# Reshaping a Two-Helix Interface, One Side Chain at a Time

The target was 2-isopropylmalate synthase from a Campylobacter species, an enzyme of leucine biosynthesis; the chain used here may be only one of its domains. The structures and outcomes below were all computed, not measured, and any of them could be mistaken.

Target sequence: MYKSSLERLKEISQKISAIFEICGDDIDASLSDEMIIQPAIMMHFISIYELFRGIQEQNDIEALSLFSKEETQTLYRIRNIALYEYEKIDFSMIKIAIESHLPKIRQNILMLN

The binding site lay mostly on helices. P39, A40, M42, M43 and I46 gave it a greasy center, with L83, Y84 and Y86 alongside. Charged and polar residues framed this surface: K15, H44, S47 and E50 on one part, R79 and E87 on others.

The starting binder was a minibinder of 74 residues.

Starting binder sequence: DEDYDDPEDAAEALLSLSLAAHNKGDMELALYIFGLIQAVMAKNGKERLSEYGVSSISEAVRKARELYEELVSQ

Its first two helices did most of the work. On helix 1, E8 lay against Y84, E12 paired with R79, L15 and L19 covered I46, S47 and neighbors, and H22 hydrogen-bonded to K15. On helix 2, M27, L31, F34, I37, Q38 and M41 faced the target, with F34 touching the most residues. Each variant below changed one residue of the best design so far, called the incumbent.

## The loop after helix 2 and the outer turns of helix 1

The first variant carried K43E, in the loop after helix 2. K43E probably made no difference to binding, so the incumbent kept its lysine. K43 had made only a light contact with the target's E87, and E43 made no lasting one. The lysine's opposite charge was probably too loosely placed to contribute much, which would explain why losing it cost so little.

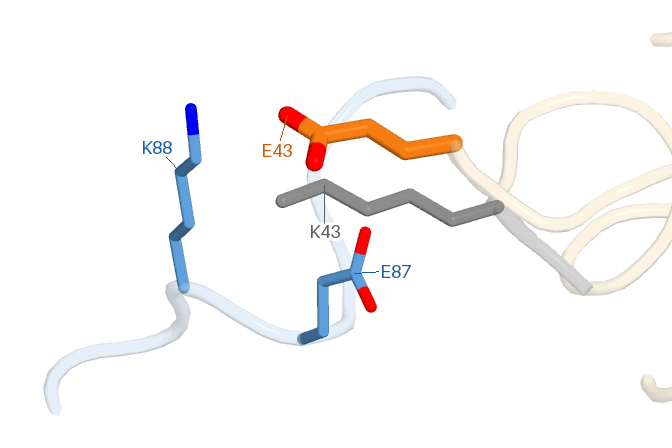
K43E beside the target's E87 and K88, with the old side chain in gray, the new one in orange and target residues in blue. In every panel, a dashed line is a polar contact in that particular model; the description keeps to bonds found in a majority of the models.

Next came S18Y, midway along helix 1. The binder bearing S18Y was predicted to stick to the target far worse than the incumbent, and it was set aside. S18 had only grazed M43. The model of the variant was too uncertain to show where Y18 went, but a bulky ring in place of a tiny side chain may simply have lacked room.

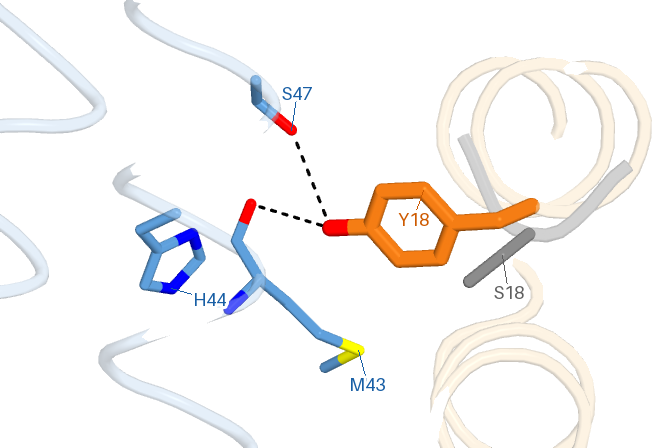
S18Y near the target's M43, H44 and S47.

E8T followed, near the start of helix 1. With E8T introduced into the binder, binding to the target was expected to weaken, so E8 stayed. The glutamate had rested against the target's Y84; T8 could not be placed reliably. Threonine is shorter, and it perhaps covered less of the tyrosine.

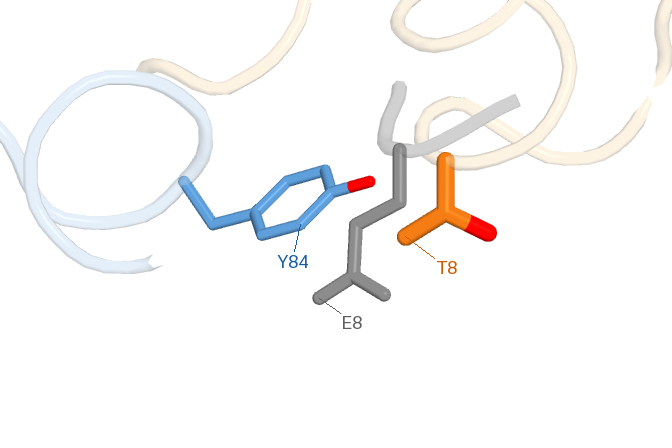
E8T near the target's Y84.

## The K15 corner and the R79 corner

H22F changed the far end of helix 1. Binder with H22F — predicted to be a far stronger hit than the incumbent, and so the new incumbent. The histidine's hydrogen bond to K15 was gone, but F22 lay against M43, H44 and S47, while the binder's L19 gained contacts with M43 and I46. The likely reason is that a larger, greasier ring buried more surface than the single polar contact had offered.

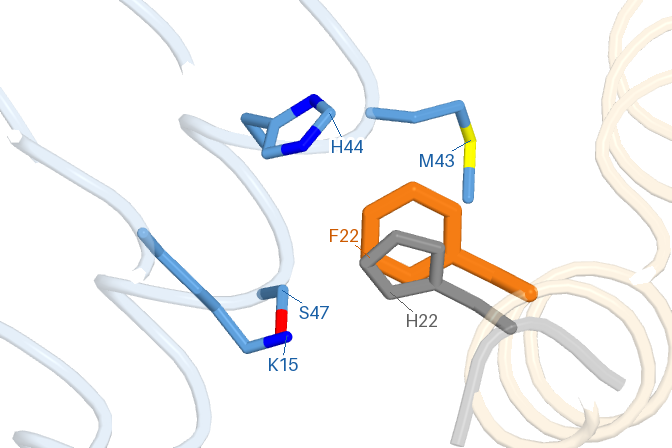
H22F among the target's K15, M43, H44 and S47.

E12R reversed a charge nearer the start of the same helix. E12R probably impaired binding severely, and E12 was kept. The glutamate had formed a salt bridge with R79 and a hydrogen bond to Y84. R12 instead paired with E50 but sat close to R53, another positive charge. Contacts made by the binder's A11, L19 and M27 were lost too. The new salt bridge apparently did not make up for the lost partners and the nearby repulsion.

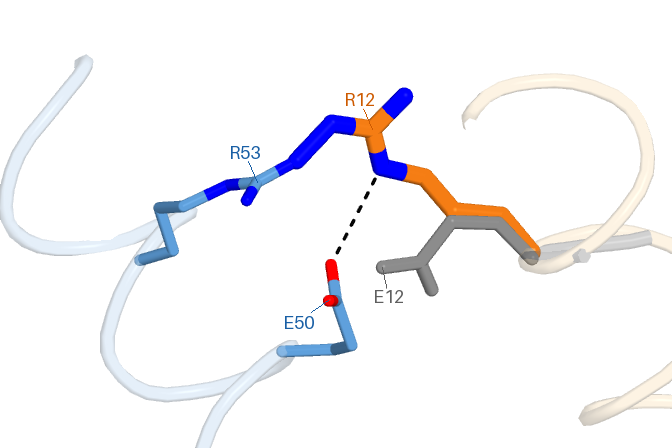
E12R near the target's E50 and R53, with the old binder laid onto the new pose.

## The middle of helix 1

L19R put a charge on the helix's buried face. The binder bearing L19R was predicted to stick to the target far worse than the incumbent, which therefore kept L19. The leucine had nestled against M43, I46 and S47, and the arginine had no trustworthy position in the model. A charged side chain was probably a poor substitute for a greasy one beside M43 and I46.

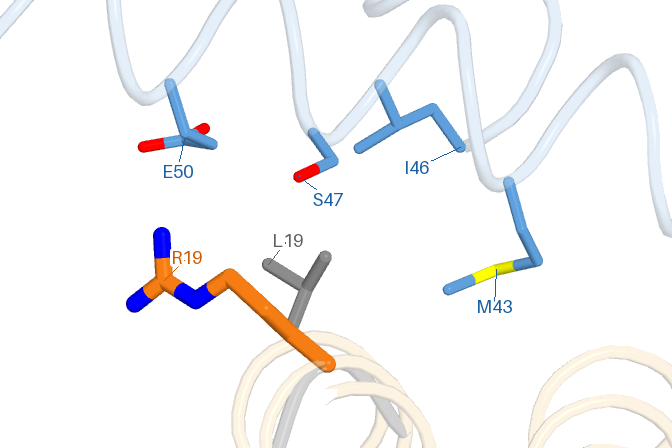
L19R near the target's M43, I46, S47 and E50, with the variant laid onto the earlier design's pose.

L17Y altered a neighbor that had no lasting contact with the target. With L17Y introduced into the binder, binding to the target was expected to improve, and the replacement was carried forward alongside H22F. Y17 did not reach the target either, so the contacts offer no explanation for the gain.

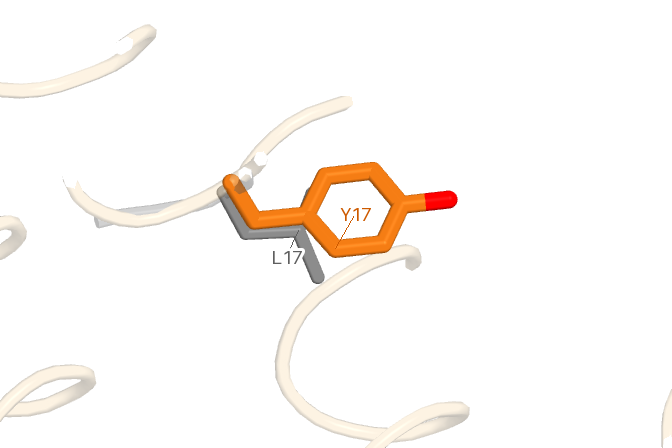
L17Y on helix 1, with no target residue close enough to be drawn.

## Helix 2 across Y84 and P39

M41V shortened a side chain near the end of helix 2. Binder with M41V — predicted to be a weaker hit than the incumbent, so M41 remained. Both methionine and valine lay against Y84, and the binder's F34 even gained a contact with A82. However, E8 lost its hold on Y84, A11 its contact with L83, and L19 its contact with I46. Valine's smaller size may have left the surroundings less well filled.

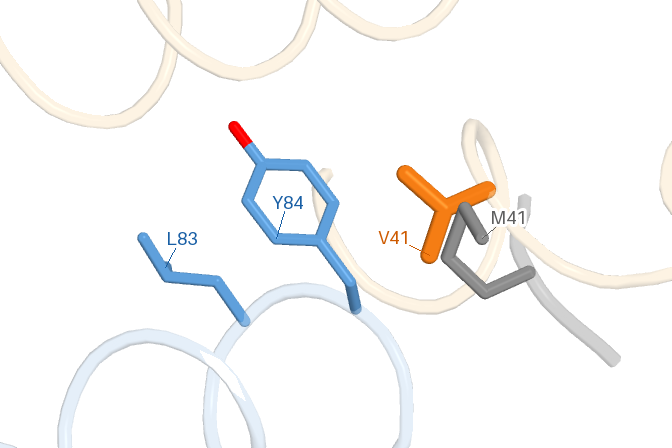
M41V near the target's L83 and Y84.

L31G removed a side chain from the middle of helix 2. L31G probably impaired binding greatly, and the leucine stayed. L31 had covered P39, whereas the region around G31 was not modelled with any certainty. Glycine has no side chain to bury, which was likely a real loss at a greasy spot.

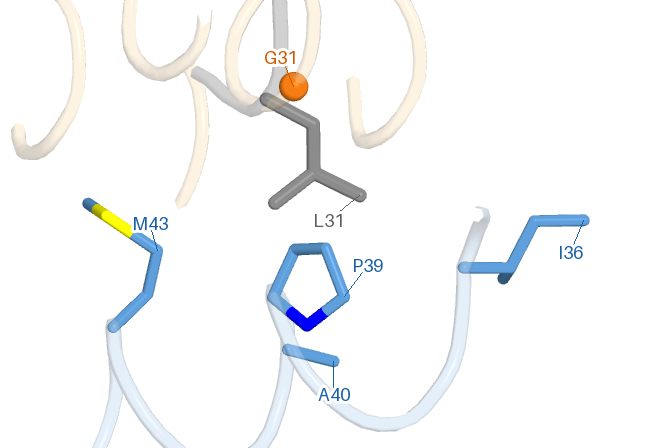
L31G near the target's I36, P39, A40 and M43.

## Helix 1 between L83 and Y84

A11Y placed a large ring where a small alanine had been. The binder bearing A11Y was predicted to stick to the target far worse than the incumbent, and A11 was retained. On paper the tyrosine gained much: it touched I46, E50, R79 and L83 and hydrogen-bonded to E50 and R79. Yet the whole binder shifted, and E12 lost both its salt bridge with R79 and its hydrogen bond to Y84. The ring was probably too big for the original arrangement, and its new contacts did not compensate.

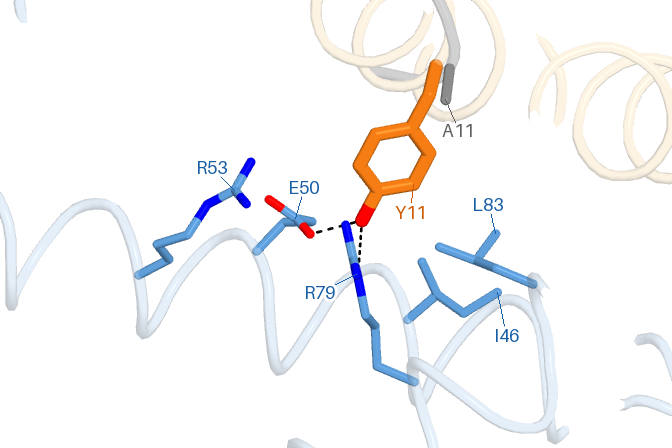
A11Y among the target's I46, E50, R53, R79 and L83, with the old binder laid onto the new pose.

E8R returned to the position where threonine had been tried. With E8R introduced into the binder, binding to the target was expected to improve, and R8 joined L17Y and H22F in the incumbent. Glutamate and arginine both rested on Y84, so the list of contacts did not change. Arginine's longer, positively charged side chain may have suited the electron-rich ring better.

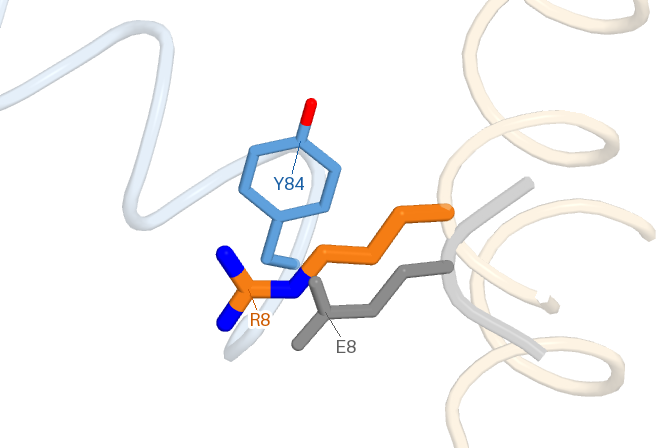
E8R near the target's Y84.

## The pocket around F34

F34W enlarged the ring at the center of helix 2's contact surface. Binder with F34W — predicted to be a far weaker hit than the incumbent, so F34 stayed. W34 kept every contact of the phenylalanine, with P39, M42, M43, I46 and Y86, and added A82. Elsewhere, E12 gained a salt bridge with R53 and L15 touched E50, but A11 lost L83 and F22 lost S47. The larger ring may have fitted only by pushing its neighbors out of place.

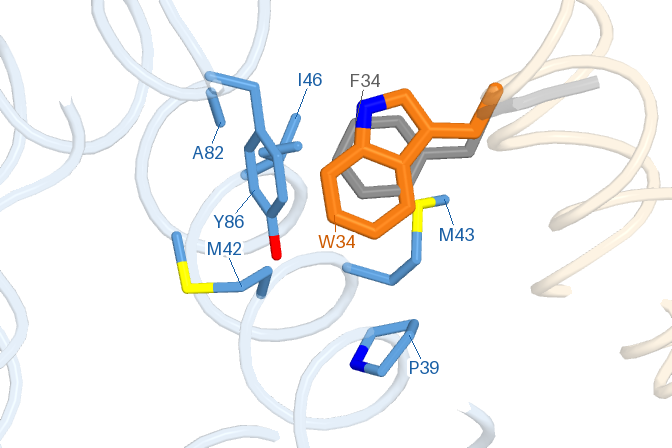
F34W among the target's P39, M42, M43, I46, A82 and Y86.

F34M tested a side chain with no ring at the same position. F34M probably impaired binding severely, and again F34 was kept. M34 held on to M43 and I46 but lost P39, M42 and Y86. The binder's R8, A11 and R48 also lost contacts, with Y84, L83 and E87 respectively. The slimmer methionine presumably filled the pocket less completely than a flat aromatic ring.

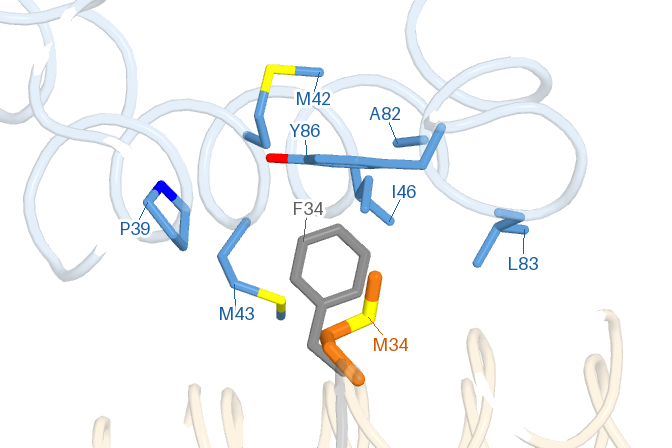
F34M among the target's P39, M42, M43, I46, A82, L83 and Y86.

## Back along helix 1 and the start of helix 2

F22Y added a hydroxyl group to the ring introduced earlier. The binder bearing F22Y was predicted to stick to the target better than the incumbent, and it took over that role. Y22 kept the contacts with K15, M43, H44 and S47 and added hydrogen bonds to K15 and H44. The gain plausibly came from joining a greasy ring to a polar tip.

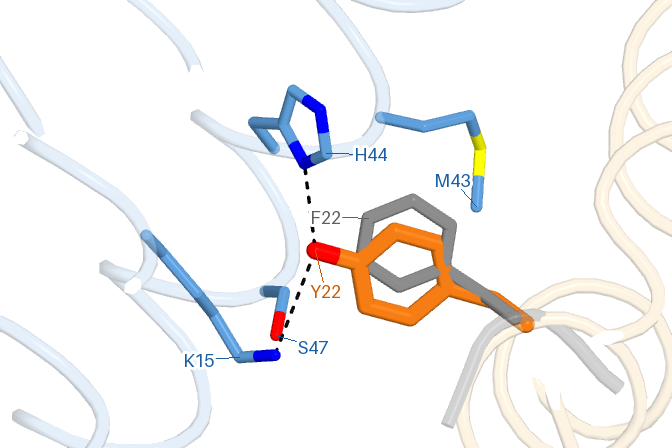
F22Y among the target's K15, M43, H44 and S47.

M27L exchanged one greasy side chain for another at the start of helix 2. With M27L introduced into the binder, binding to the target was expected to weaken greatly, so M27 stayed. The methionine had touched H44 only lightly, and L27 touched A40 just as lightly. Such small differences do not account for so large a predicted loss.

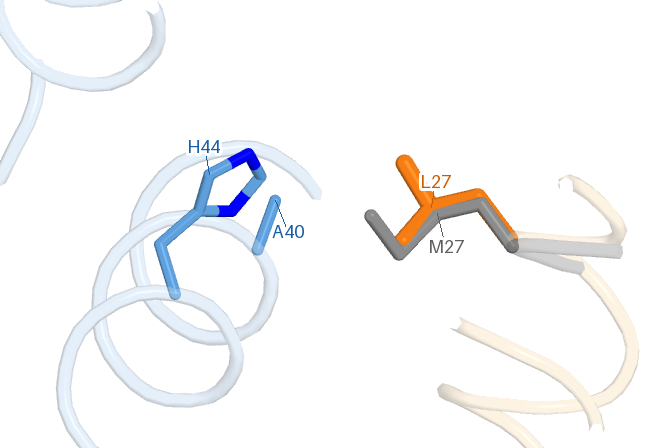
M27L near the target's A40 and H44.

L15F enlarged a side chain in the first half of helix 1. Binder with L15F — predicted to be a far weaker hit than the incumbent, which kept L15. Leucine and phenylalanine both lay against I46 and L83. F34 gained A82, but L19 lost I46. The bulkier ring may have crowded the helix at this point.

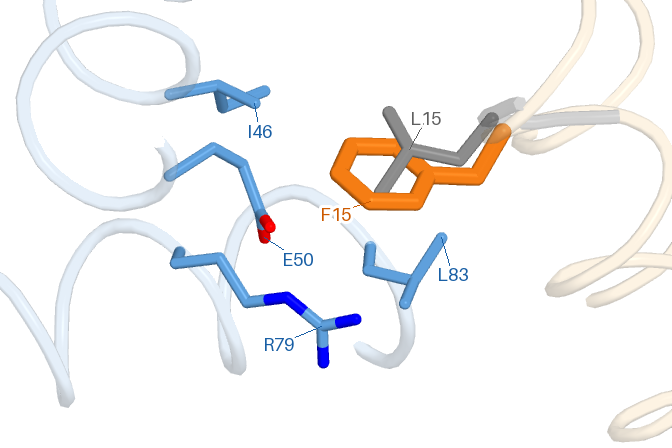
L15F among the target's I46, E50, R79 and L83.

## The resulting binder

The best design overall was the one carrying E8R/L17Y/H22Y, predicted to bind far better than the starting binder.

Final binder sequence: DEDYDDPRDAAEALLSYSLAAYNKGDMELALYIFGLIQAVMAKNGKERLSEYGVSSISEAVRKARELYEELVSQ

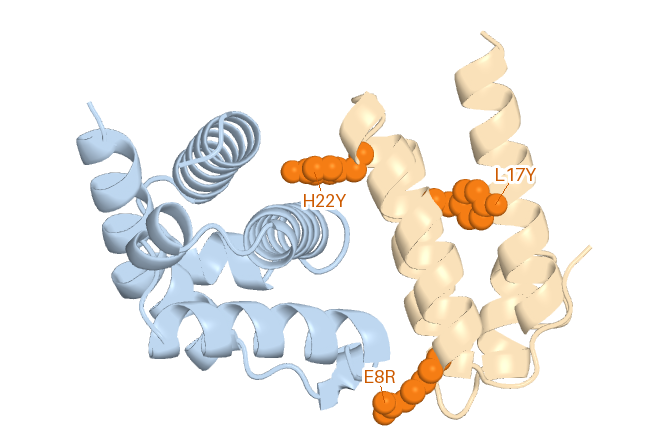
The whole final complex, with the target in pale blue, the binder in pale orange and the side chains that differ from the start as orange spheres.

## What this target wanted from a binder

The predictions favored a greasy core with a few well-placed polar contacts around it. L15, L19 and L31 supplied medium-sized greasy side chains for I46, L83, M43 and P39; a larger ring at 15, a charge at 19 and an empty space at 31 were all disfavored. Position 34 called for phenylalanine, since both a larger ring and a ringless chain fared far worse. A11 was best left small.

Around that core, position 22 favored an aromatic ring over histidine, and tyrosine most of all, because it could also hydrogen-bond to K15 and H44. Position 12 favored a negative charge facing R79, with R53 close enough to make a positive one risky. Over Y84, a long side chain at 8 did better than a short one, with arginine ahead of glutamate, and M41 was preferred to valine.

Some preferences came without a clear cause: tyrosine at 17, methionine at 27 and serine at 18. Position 43 seemed tolerant. I37, Q38 and R48 also met the target, but none was varied, so their importance remained open. The broadest caution was that extra contacts did not guarantee a better prediction: A11Y and F34W both gained some, yet both disturbed contacts elsewhere.